Minibinder variants against a Serratia ATP-grasp domain-containing protein

The target is an ATP-grasp domain-containing protein from Serratia.

Target sequence, possibly a single domain: MNEKLGIPLKVWNGIEFGSYIEIAQEVQSKSDDTKRWIALYALQKMTEEMKNSVHSYDFIKKSKDFMYCVVDFEIPIRIIEFNDGFDVGDAVNLKYFTADTEDELVSIFKKEGINPELFVPPWRCDYPT

Starting binder: ENIFQIIKREMGLTKEQMIRYARYLAALFIRVHGFKLSNAETRRAVRRAGEIAEYYLPGNPDD

Predicted structure:
């Protein structure tokens, strides 16, 4: 466990060593017709080229000067079931929060009711990619 | 034993998680290299990476 952030140490170490740039969790959706995820992006692990890429999401581009971004979004189940692929670009009700320090991340987790112990690598929670 | 089976075993992944991992790596690779693909082309490339991984992985999704 990362004692300050409350994130499992193995999961956080993957961020620190560059094995992945985001970690995520699927959470209870606000409605019956969507699925919902919360993700933490380690923006400081991304190059400027990656942040400004045409493939980069809007919330990444708008957050590029910060160290971290936490995003909370839903994807309609009809898109998940009927589309030939989906990603965060299909999100509805997306909100994001920026942080420059781990203390600011902890504050976001507390304010938004996010349990940092539940973060996993994207492939372990069916994260939209 | 092929490379997909080796990686799956070493990372302790189910077949379904390994397919997701393959898709994640493809998406990350496109972002890192700045390929000039449309959103539709990107989604197709990511899906194809998952299809290739699935082809080389025997067993059920939960294996």
């Amino acid at each position: 466990m990362n004692e300050k952030l409350g994130i499992p140490l193995k999961v956080w170490n993957g961020i620190e060593f560059g094995s992945y740039i985001e970690i995520a969790q699927e959470v209870q959706s606000k409605s019956d017709d969507t699925k919902r995820w919360i993700a933490l992006y380690a923006l400081q692990k991304m190059t400027e080229e990656m942040k400004n890429s045409v493939h980069s999401y809007d919330f990444i581009k708008k957050s590029k000067d910060f160290m971290y971004c936490v995003v909370d979004f839903e994807i309609p189940i009809r898109i998940i079931e009927f589309n030939d692929g989906f990603d965060v670009g299909d999100a509805v009700n997306l909100k994001y929060f920026t942080a420059d320090t781990e203390d600011e991340l902890v504050s976001i987790f507390k304010k938004e009711g996010i349990n940092p112990e539940l973060f996993v690598p994207p492939w372990r929670c069916d994260y939209p990619t | 034993e092929n490379i997909f089976q080796i990686i799956k075993r070493e990372m302790g992944l189910t077949k379904e998680q390994m397919i997701r991992y393959a898709r994640y790596l493809a998406a990350l690779f496109i972002r890192v290299h700045g390929f000039k693909l449309s959103n539709a082309e990107t989604r197709r490339a990511v899906r194809r990476a998952g299809e290739i991984a699935e082809y080389y992985l025997p067993g059920n999704p939960d294996d």

Every structure and binding effect described here is computed, not measured.

Step 1. Tyr24Lys and Leu28Ile change the binder's second helix. Tyr24 sits against target Tyr20, Glu22, Pro122 and Trp123, hydrogen bonding to Glu22 and the Ile21 backbone, while Leu28 rests on target Ile21. Introducing the pair is predicted to lower binding sharply. No reliable pose emerges, plausibly because lysine cannot replace a broad ring and its hydroxyl. The starting design remains the current lead.

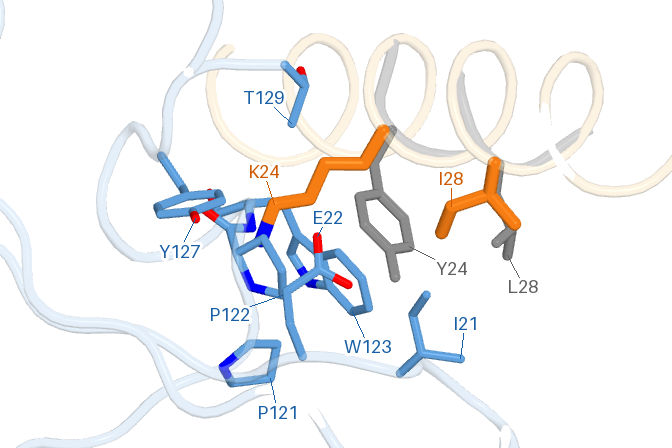
Tyr24Lys and Leu28Ile overlaid on the earlier pose, with old side chains gray, new ones orange, and target residues including Ile21, Glu22 and Trp123 blue. In every panel, a dashed line is a polar contact in that particular model; the discussion ignores those that don't recur across predictions.

Step 2. Leu13Lys and Phe35Tyr alter loops, and Arg43Thr alters helix 3. Leu13 touches target Trp123, the Phe35 backbone hydrogen bonds to target His55, and Arg43 forms salt bridges with target Asp87 and Asp90. Here's what the trio does: it lowers predicted affinity, and is dropped. The new contacts are uncertain, though threonine's lack of charge may contribute.

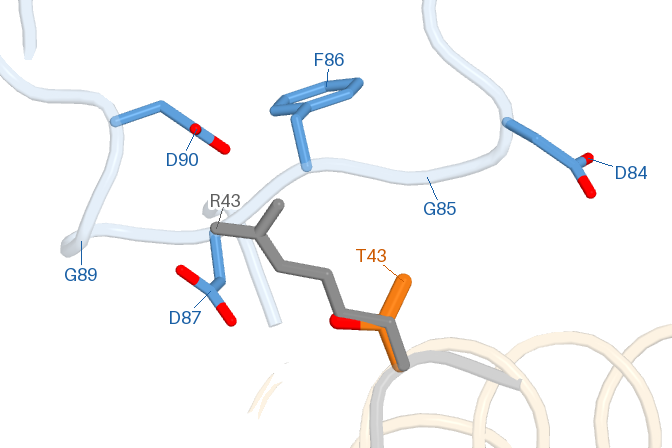
Arg43Thr overlaid on the earlier pose near target Asp87 and Asp90.

Step 3. Thr42Leu and Arg43Glu replace neighbors in helix 3, one grazing target His55 and the other pairing with target Asp87 and Asp90. With both, the modelled complex seems more loosely bound, so neither is kept. The binder's placement is unclear, but a glutamate facing those aspartates would probably be repelled.

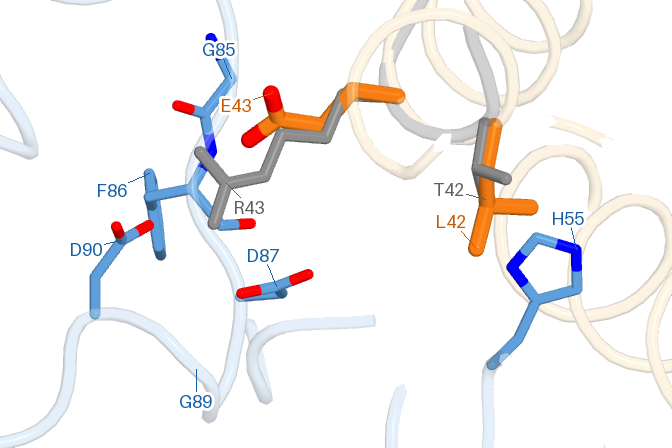
Arg43Glu and Thr42Leu with target His55, Asp87 and Asp90.

Step 4. Arg20Asn and Arg31Glu in helix 2 accompany Val46Leu in helix 3. Arg20 lies against target Trp123 and pairs with Asp126, Arg31 contacts and hydrogen bonds to target Tyr57, and Val46 brushes target Thr129. Per the model, the set probably impairs recognition severely, and it is discarded. There is no dependable pose, but making the binder more negative may suit this acidic site poorly.

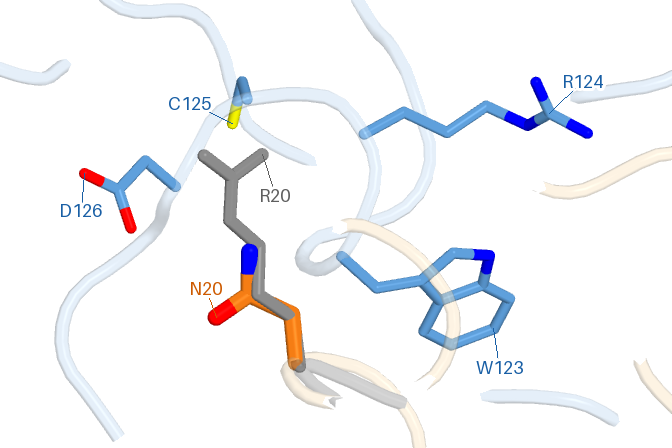
Arg20Asn overlaid on the earlier pose near target Trp123 and Asp126.

Step 5. Arg20Gln and Arg31His put polar, largely neutral side chains in place of the arginines facing target Asp126 and Tyr57. The variant gives a large predicted affinity loss, leaving the current lead unchanged. Without a trustworthy structure, the cost cannot be assigned to either mutation.

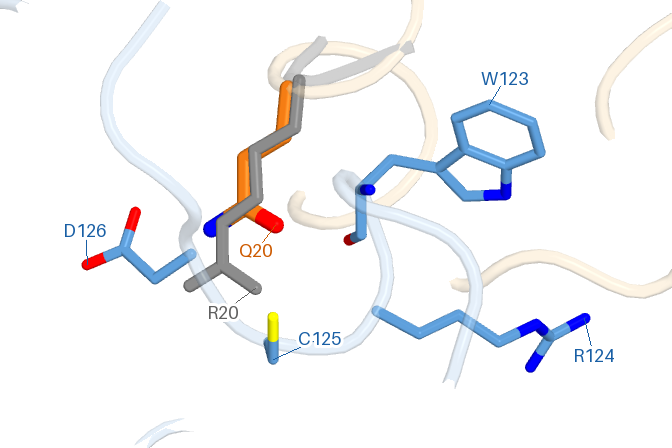
Arg20Gln superimposed on the earlier pose beside target Trp123, Arg124 and Asp126.

Step 6. Arg20Asn and Arg31Leu replace the same arginines, which meet target Trp123, Asp126 and Tyr57, with a short amide and a hydrophobic side chain. Against the current lead, predicted binding is weaker, and the pair is set aside. The drop is milder than in the previous step, but no settled contacts explain why.

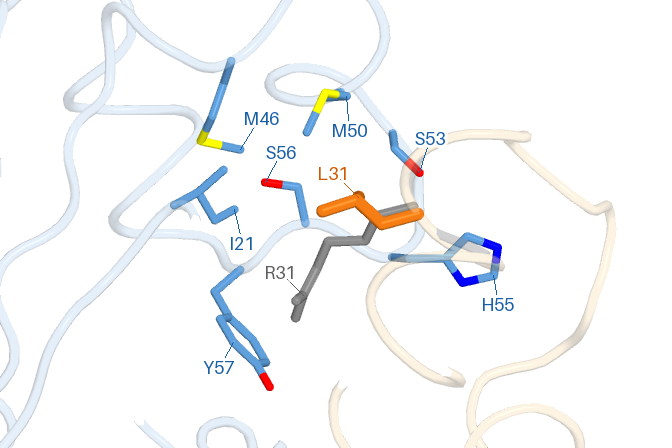
Arg31Leu with target Met50, His55 and Tyr57.

Step 7. Arg20Asn and Arg31Leu return with Leu28Tyr, which enlarges the helix 2 residue resting on target Ile21. Introducing all three is expected to lower binding greatly, so none carries forward. The pose is unresolved. Only Leu28Tyr separates this variant from step 6, suggesting that a bulky ring fits poorly there in this background.

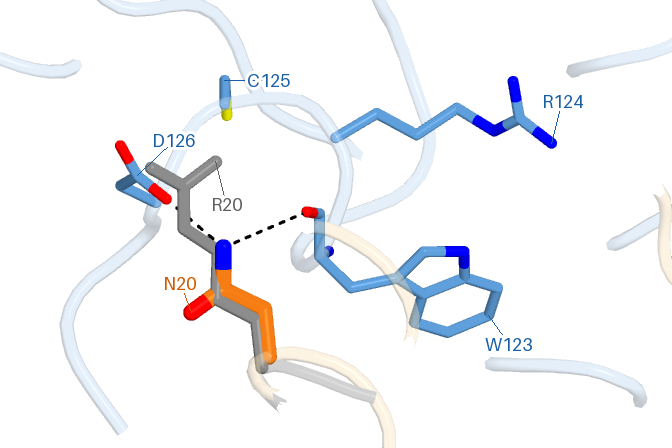
Arg20Asn with target Trp123, Arg124 and Asp126.

Step 8. Arg20Tyr comes with the loop mutations Phe35Leu and Leu37Gly. Arg20 pairs with target Asp126, while Phe35 bonds through its backbone to target His55, which Leu37 skims. The effect on this binder is a steep fall in computed affinity, and the set is dropped. No clear pose results. Glycine might loosen the loop, and tyrosine might fit poorly beside target Asp126.

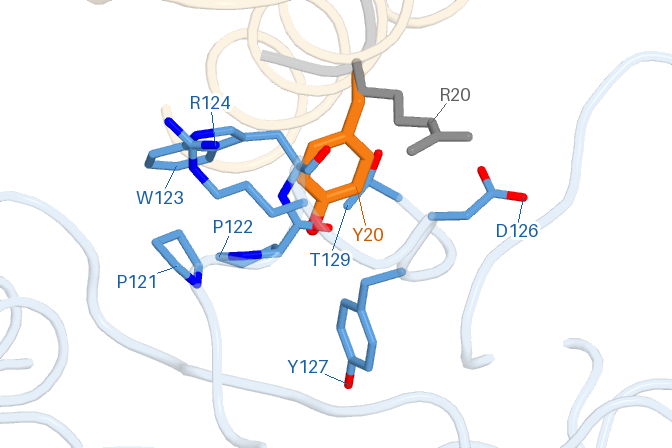
Arg20Tyr overlaid on the earlier pose near target Trp123, Asp126 and Tyr127.

Step 9. Gln17Ile in helix 2, Leu37Tyr in the loop and Val46Tyr in helix 3 all change marginal contacts. Gln17 grazes target Trp123 and Arg124, Leu37 target His55, and Val46 target Thr129. With these mutations, the modelled complex seems far more loosely bound, and the current lead stands. Crowding by the tyrosines is possible, though the structure is too uncertain to tell.

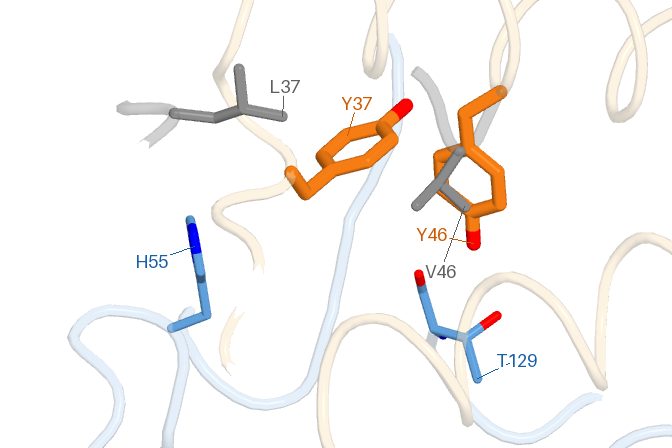
Leu37Tyr and Val46Tyr overlaid on the earlier pose near target His55 and Thr129.

Step 10. Arg20Phe, Arg31Leu and Phe35Leu place hydrophobic side chains at positions that contact target Asp126, Tyr57 and His55, respectively. Per the model, they probably impair recognition heavily, so they are not kept. The binder finds no convincing placement. One possible factor is that phenylalanine offers target Asp126 neither a charge nor a side-chain hydrogen bond.

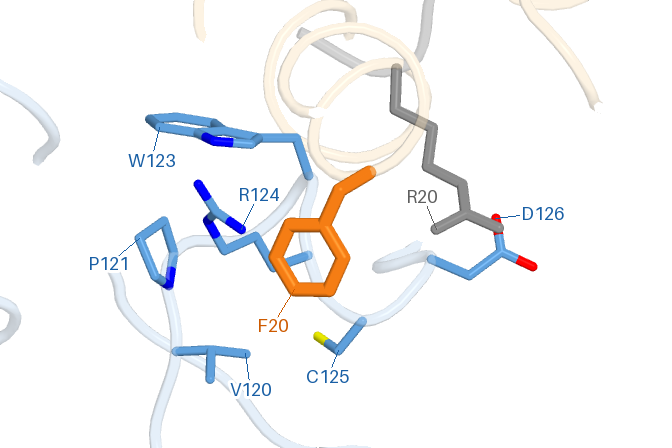
Arg20Phe superimposed on the earlier pose beside target Trp123 and Asp126.

Step 11. Arg43Gln and Val46Arg move an arginine along helix 3, from the position pairing with target Asp87 and Asp90 to one brushing target Thr129. This variant shows a large loss in predicted affinity and is discarded. Its contacts are unresolved, but net charge is unchanged, so where the charge sits may matter.

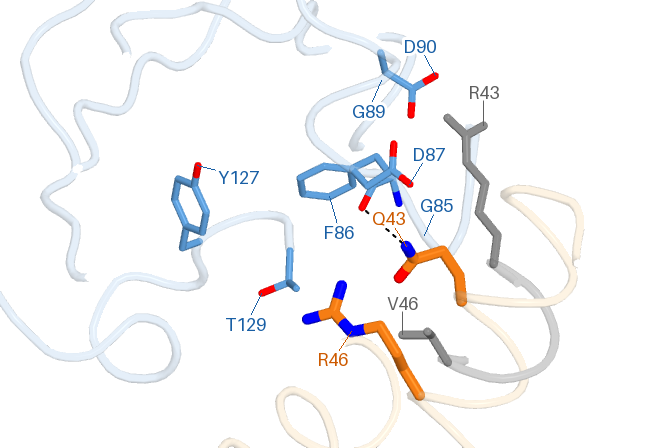
Arg43Gln and Val46Arg with target Asp87, Asp90 and Thr129.

Step 12. Met11Leu in helix 1 is paired with Arg31Leu. Met11 leans on target Trp123 and makes a backbone hydrogen bond to target Arg124, while Arg31 meets target Tyr57. Versus the current lead, computed binding is much weaker, and both are dropped. No firm pose is available, but branched leucine may follow the tryptophan surface less well than flexible methionine.

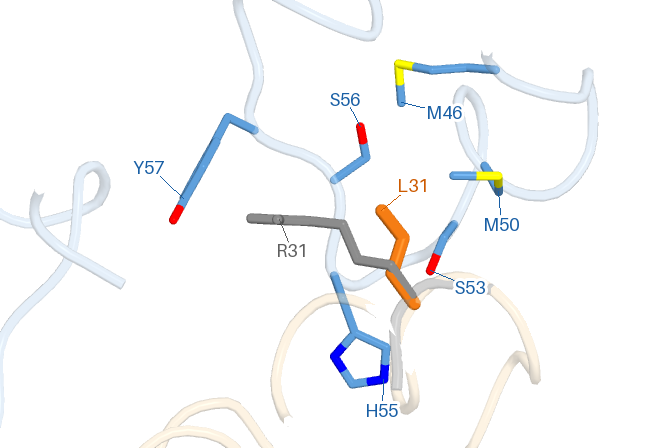
Arg31Leu overlaid on the earlier pose near target Met50, His55 and Tyr57.

Step 13. Arg23Tyr and Tyr24Val shift a tyrosine back one position in helix 2. Arg23 only skims target Thr129, whereas Tyr24 spans target Glu22, Pro122 and Trp123. Introducing the pair is predicted to lower binding, so the current lead stays. The geometry is uncertain, but valine lacks tyrosine's reach and hydroxyl, and the relocated ring probably points elsewhere.

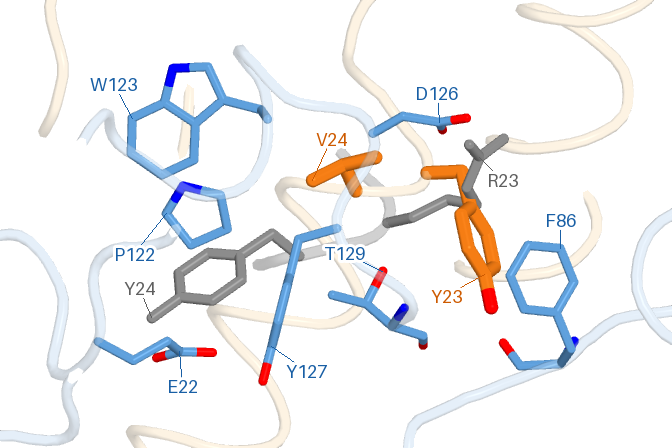
Tyr24Val and Arg23Tyr overlaid on the earlier pose near target Glu22, Trp123 and Thr129.

Step 14. Arg20Asn, Phe35Ile and Asn39Lys span helix 2, the following loop and helix 3. Arg20 contacts target Trp123 and Asp126, the Phe35 backbone bonds to target His55, and Asn39 has no steady partner. Here's what they do: they raise predicted affinity greatly, and the variant becomes the current lead. Asn20 stays against target Trp123 and hydrogen bonds to Asp126, Ile35 keeps the backbone bond, and Lys39 grazes target Val54. Binder Gln17 now rests on target Arg124, although binder Glu16 comes near the like-charged target Asp126. Since Arg20Asn also appears in weaker variants, the gain probably depends on its partners, and no single mutation can take the credit.

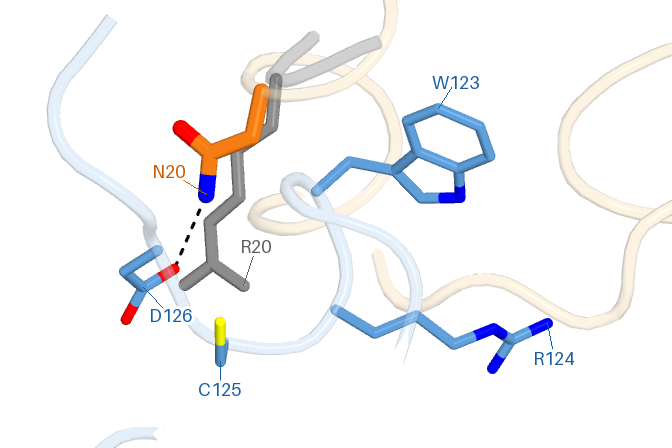
Arg20Asn with target Trp123, Arg124 and Asp126.

Step 15. Tyr21Leu and Tyr24Phe in helix 2 accompany Arg47Tyr in helix 3. Both tyrosines touch target Trp123, Tyr24 also hydrogen bonds to target Ile21 and Glu22, and Arg47 forms a salt bridge with target Asp84. With these mutations, the modelled complex seems much more loosely bound, and none is retained. No reliable pose remains. Losing the ring at 21, the hydroxyl at 24 or the charge at 47 could each contribute.

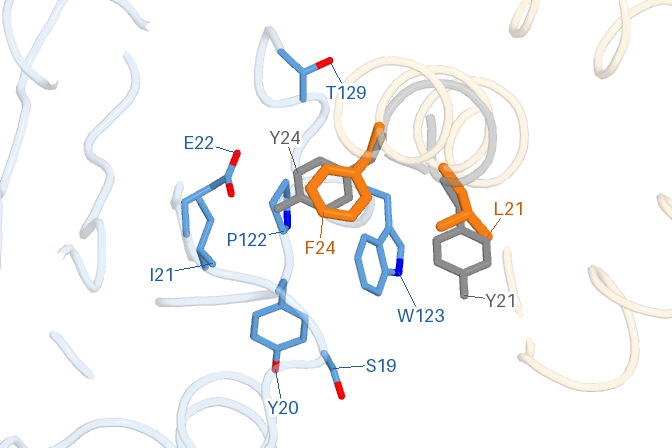
Tyr24Phe and Tyr21Leu with target Ile21, Glu22 and Trp123.

Step 16. Leu13Glu and Asn20Lys add charges where Leu13 now touches target Trp123 and Arg124, and Asn20 hydrogen bonds to target Asp126. Per the model, the pair probably impairs recognition, so it is dropped. Glu13 forms a salt bridge with target Arg124, as does Lys20 with target Asp126, but the binder shifts. It gains contacts with target Ser19, Ser53 and Thr129, while Met11 loses its backbone bond to target Arg124 and Ile30 leaves target His55. The new charge pairs apparently fail to offset these losses and the reduced hydrophobic cover on target Trp123.

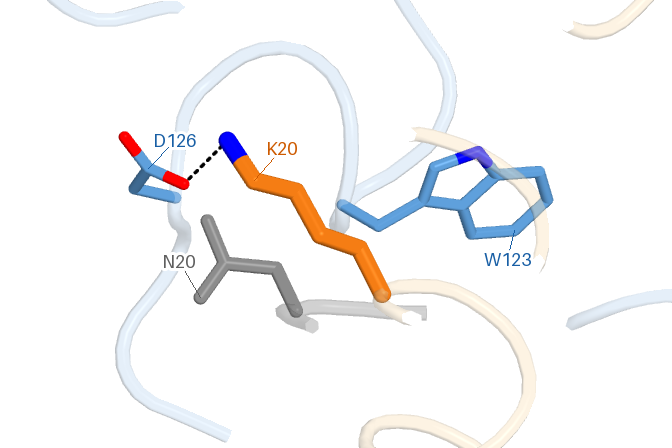
Asn20Lys with target Trp123 and Asp126.

Step 17. Met11Leu, Leu28Arg and Val32Ser change helices 1 and 2. Met11 lies on target Trp123, Leu28 now just brushes target Ser19 and Ile21, and Val32 meets target Met50. The variant shows a predicted affinity loss and is not kept. Arg28 hydrogen bonds to the backbone of target Ser19, Ser32 still touches target Met50, and Leu11 keeps its backbone bond but loses target Trp123. That lost packing, or a polar serine against methionine, may outweigh the added bond.

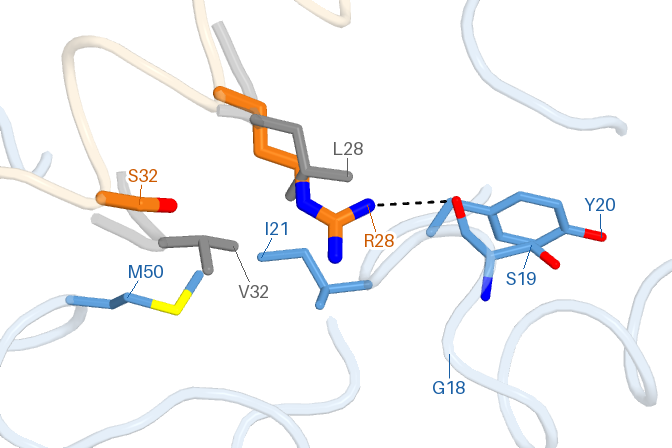
Leu28Arg and Val32Ser with target Ser19, Ile21 and Met50.

Step 18. Leu25Gln and Arg31Leu both sit in helix 2. In the current lead, Leu25 has no steady target contact, while Arg31 lies on target Ile21 and forms a salt bridge with Glu22. Against that design, predicted binding is stronger, and both mutations are kept. Leu31 nestles against target Met50 and His55, and Gln25 lightly touches target Ser19 and Trp123. Binder Arg47 loses its salt bridge to target Asp84 but gains contact with Gly85. Hydrophobic packing by Leu31 is a plausible reason, although its presence in several weaker variants suggests that any benefit depends on context.

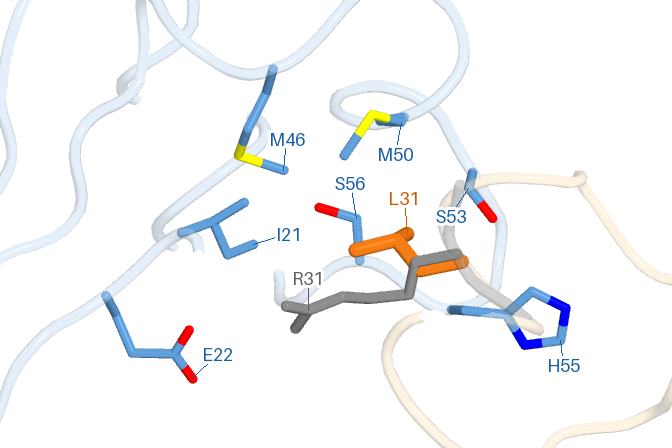
Arg31Leu with target Ile21, Glu22, Met50 and His55.

The best design overall comes from step 18 and carries Arg20Asn, Leu25Gln, Arg31Leu, Phe35Ile and Asn39Lys. It is predicted to bind far better than the start, with a confidently modelled interface.

Final binder: ENIFQIIKREMGLTKEQMINYARYQAALFILVHGIKLSKAETRRAVRRAGEIAEYYLPGNPDD

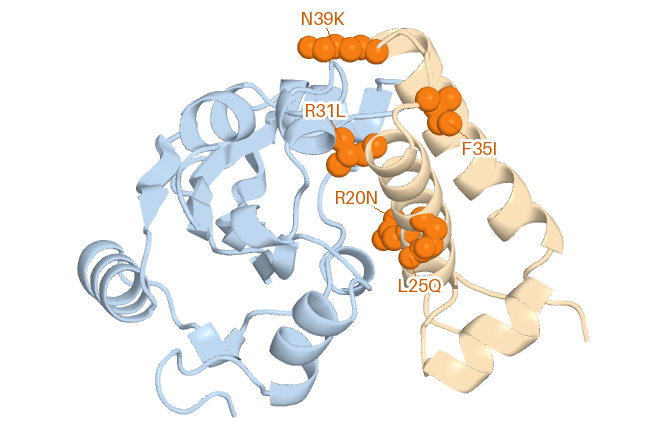
The final complex, with the target pale blue, the binder pale orange and side chains that differ from the start as orange spheres.

The predictions favor a binder that surrounds target Trp123 with hydrophobic and aromatic side chains, here Met11, Leu13, Tyr21 and Tyr24. Tyrosine appears especially suited to position 24, where it also hydrogen bonds to target Glu22 and the Ile21 backbone. At binder position 20, the best variants use asparagine, a short, neutral hydrogen bond partner for target Asp126.

Around target Met50 and His55, the favored surface is aliphatic, made of binder Ile30, Leu31 and Val32, with a backbone hydrogen bond from Ile35. On helix 3, the predictions favor Arg43 opposite target Asp87 and Asp90, and Arg47 against target Asp84 and Gly85.

They argue against replacing binder Tyr24 or Arg43, thinning the cover on target Trp123, or placing aromatic rings at binder positions 20 and 28. An added salt bridge is no assurance of a predicted gain if packing is lost elsewhere. Because every step changes several residues, these preferences are best supported in the combinations described.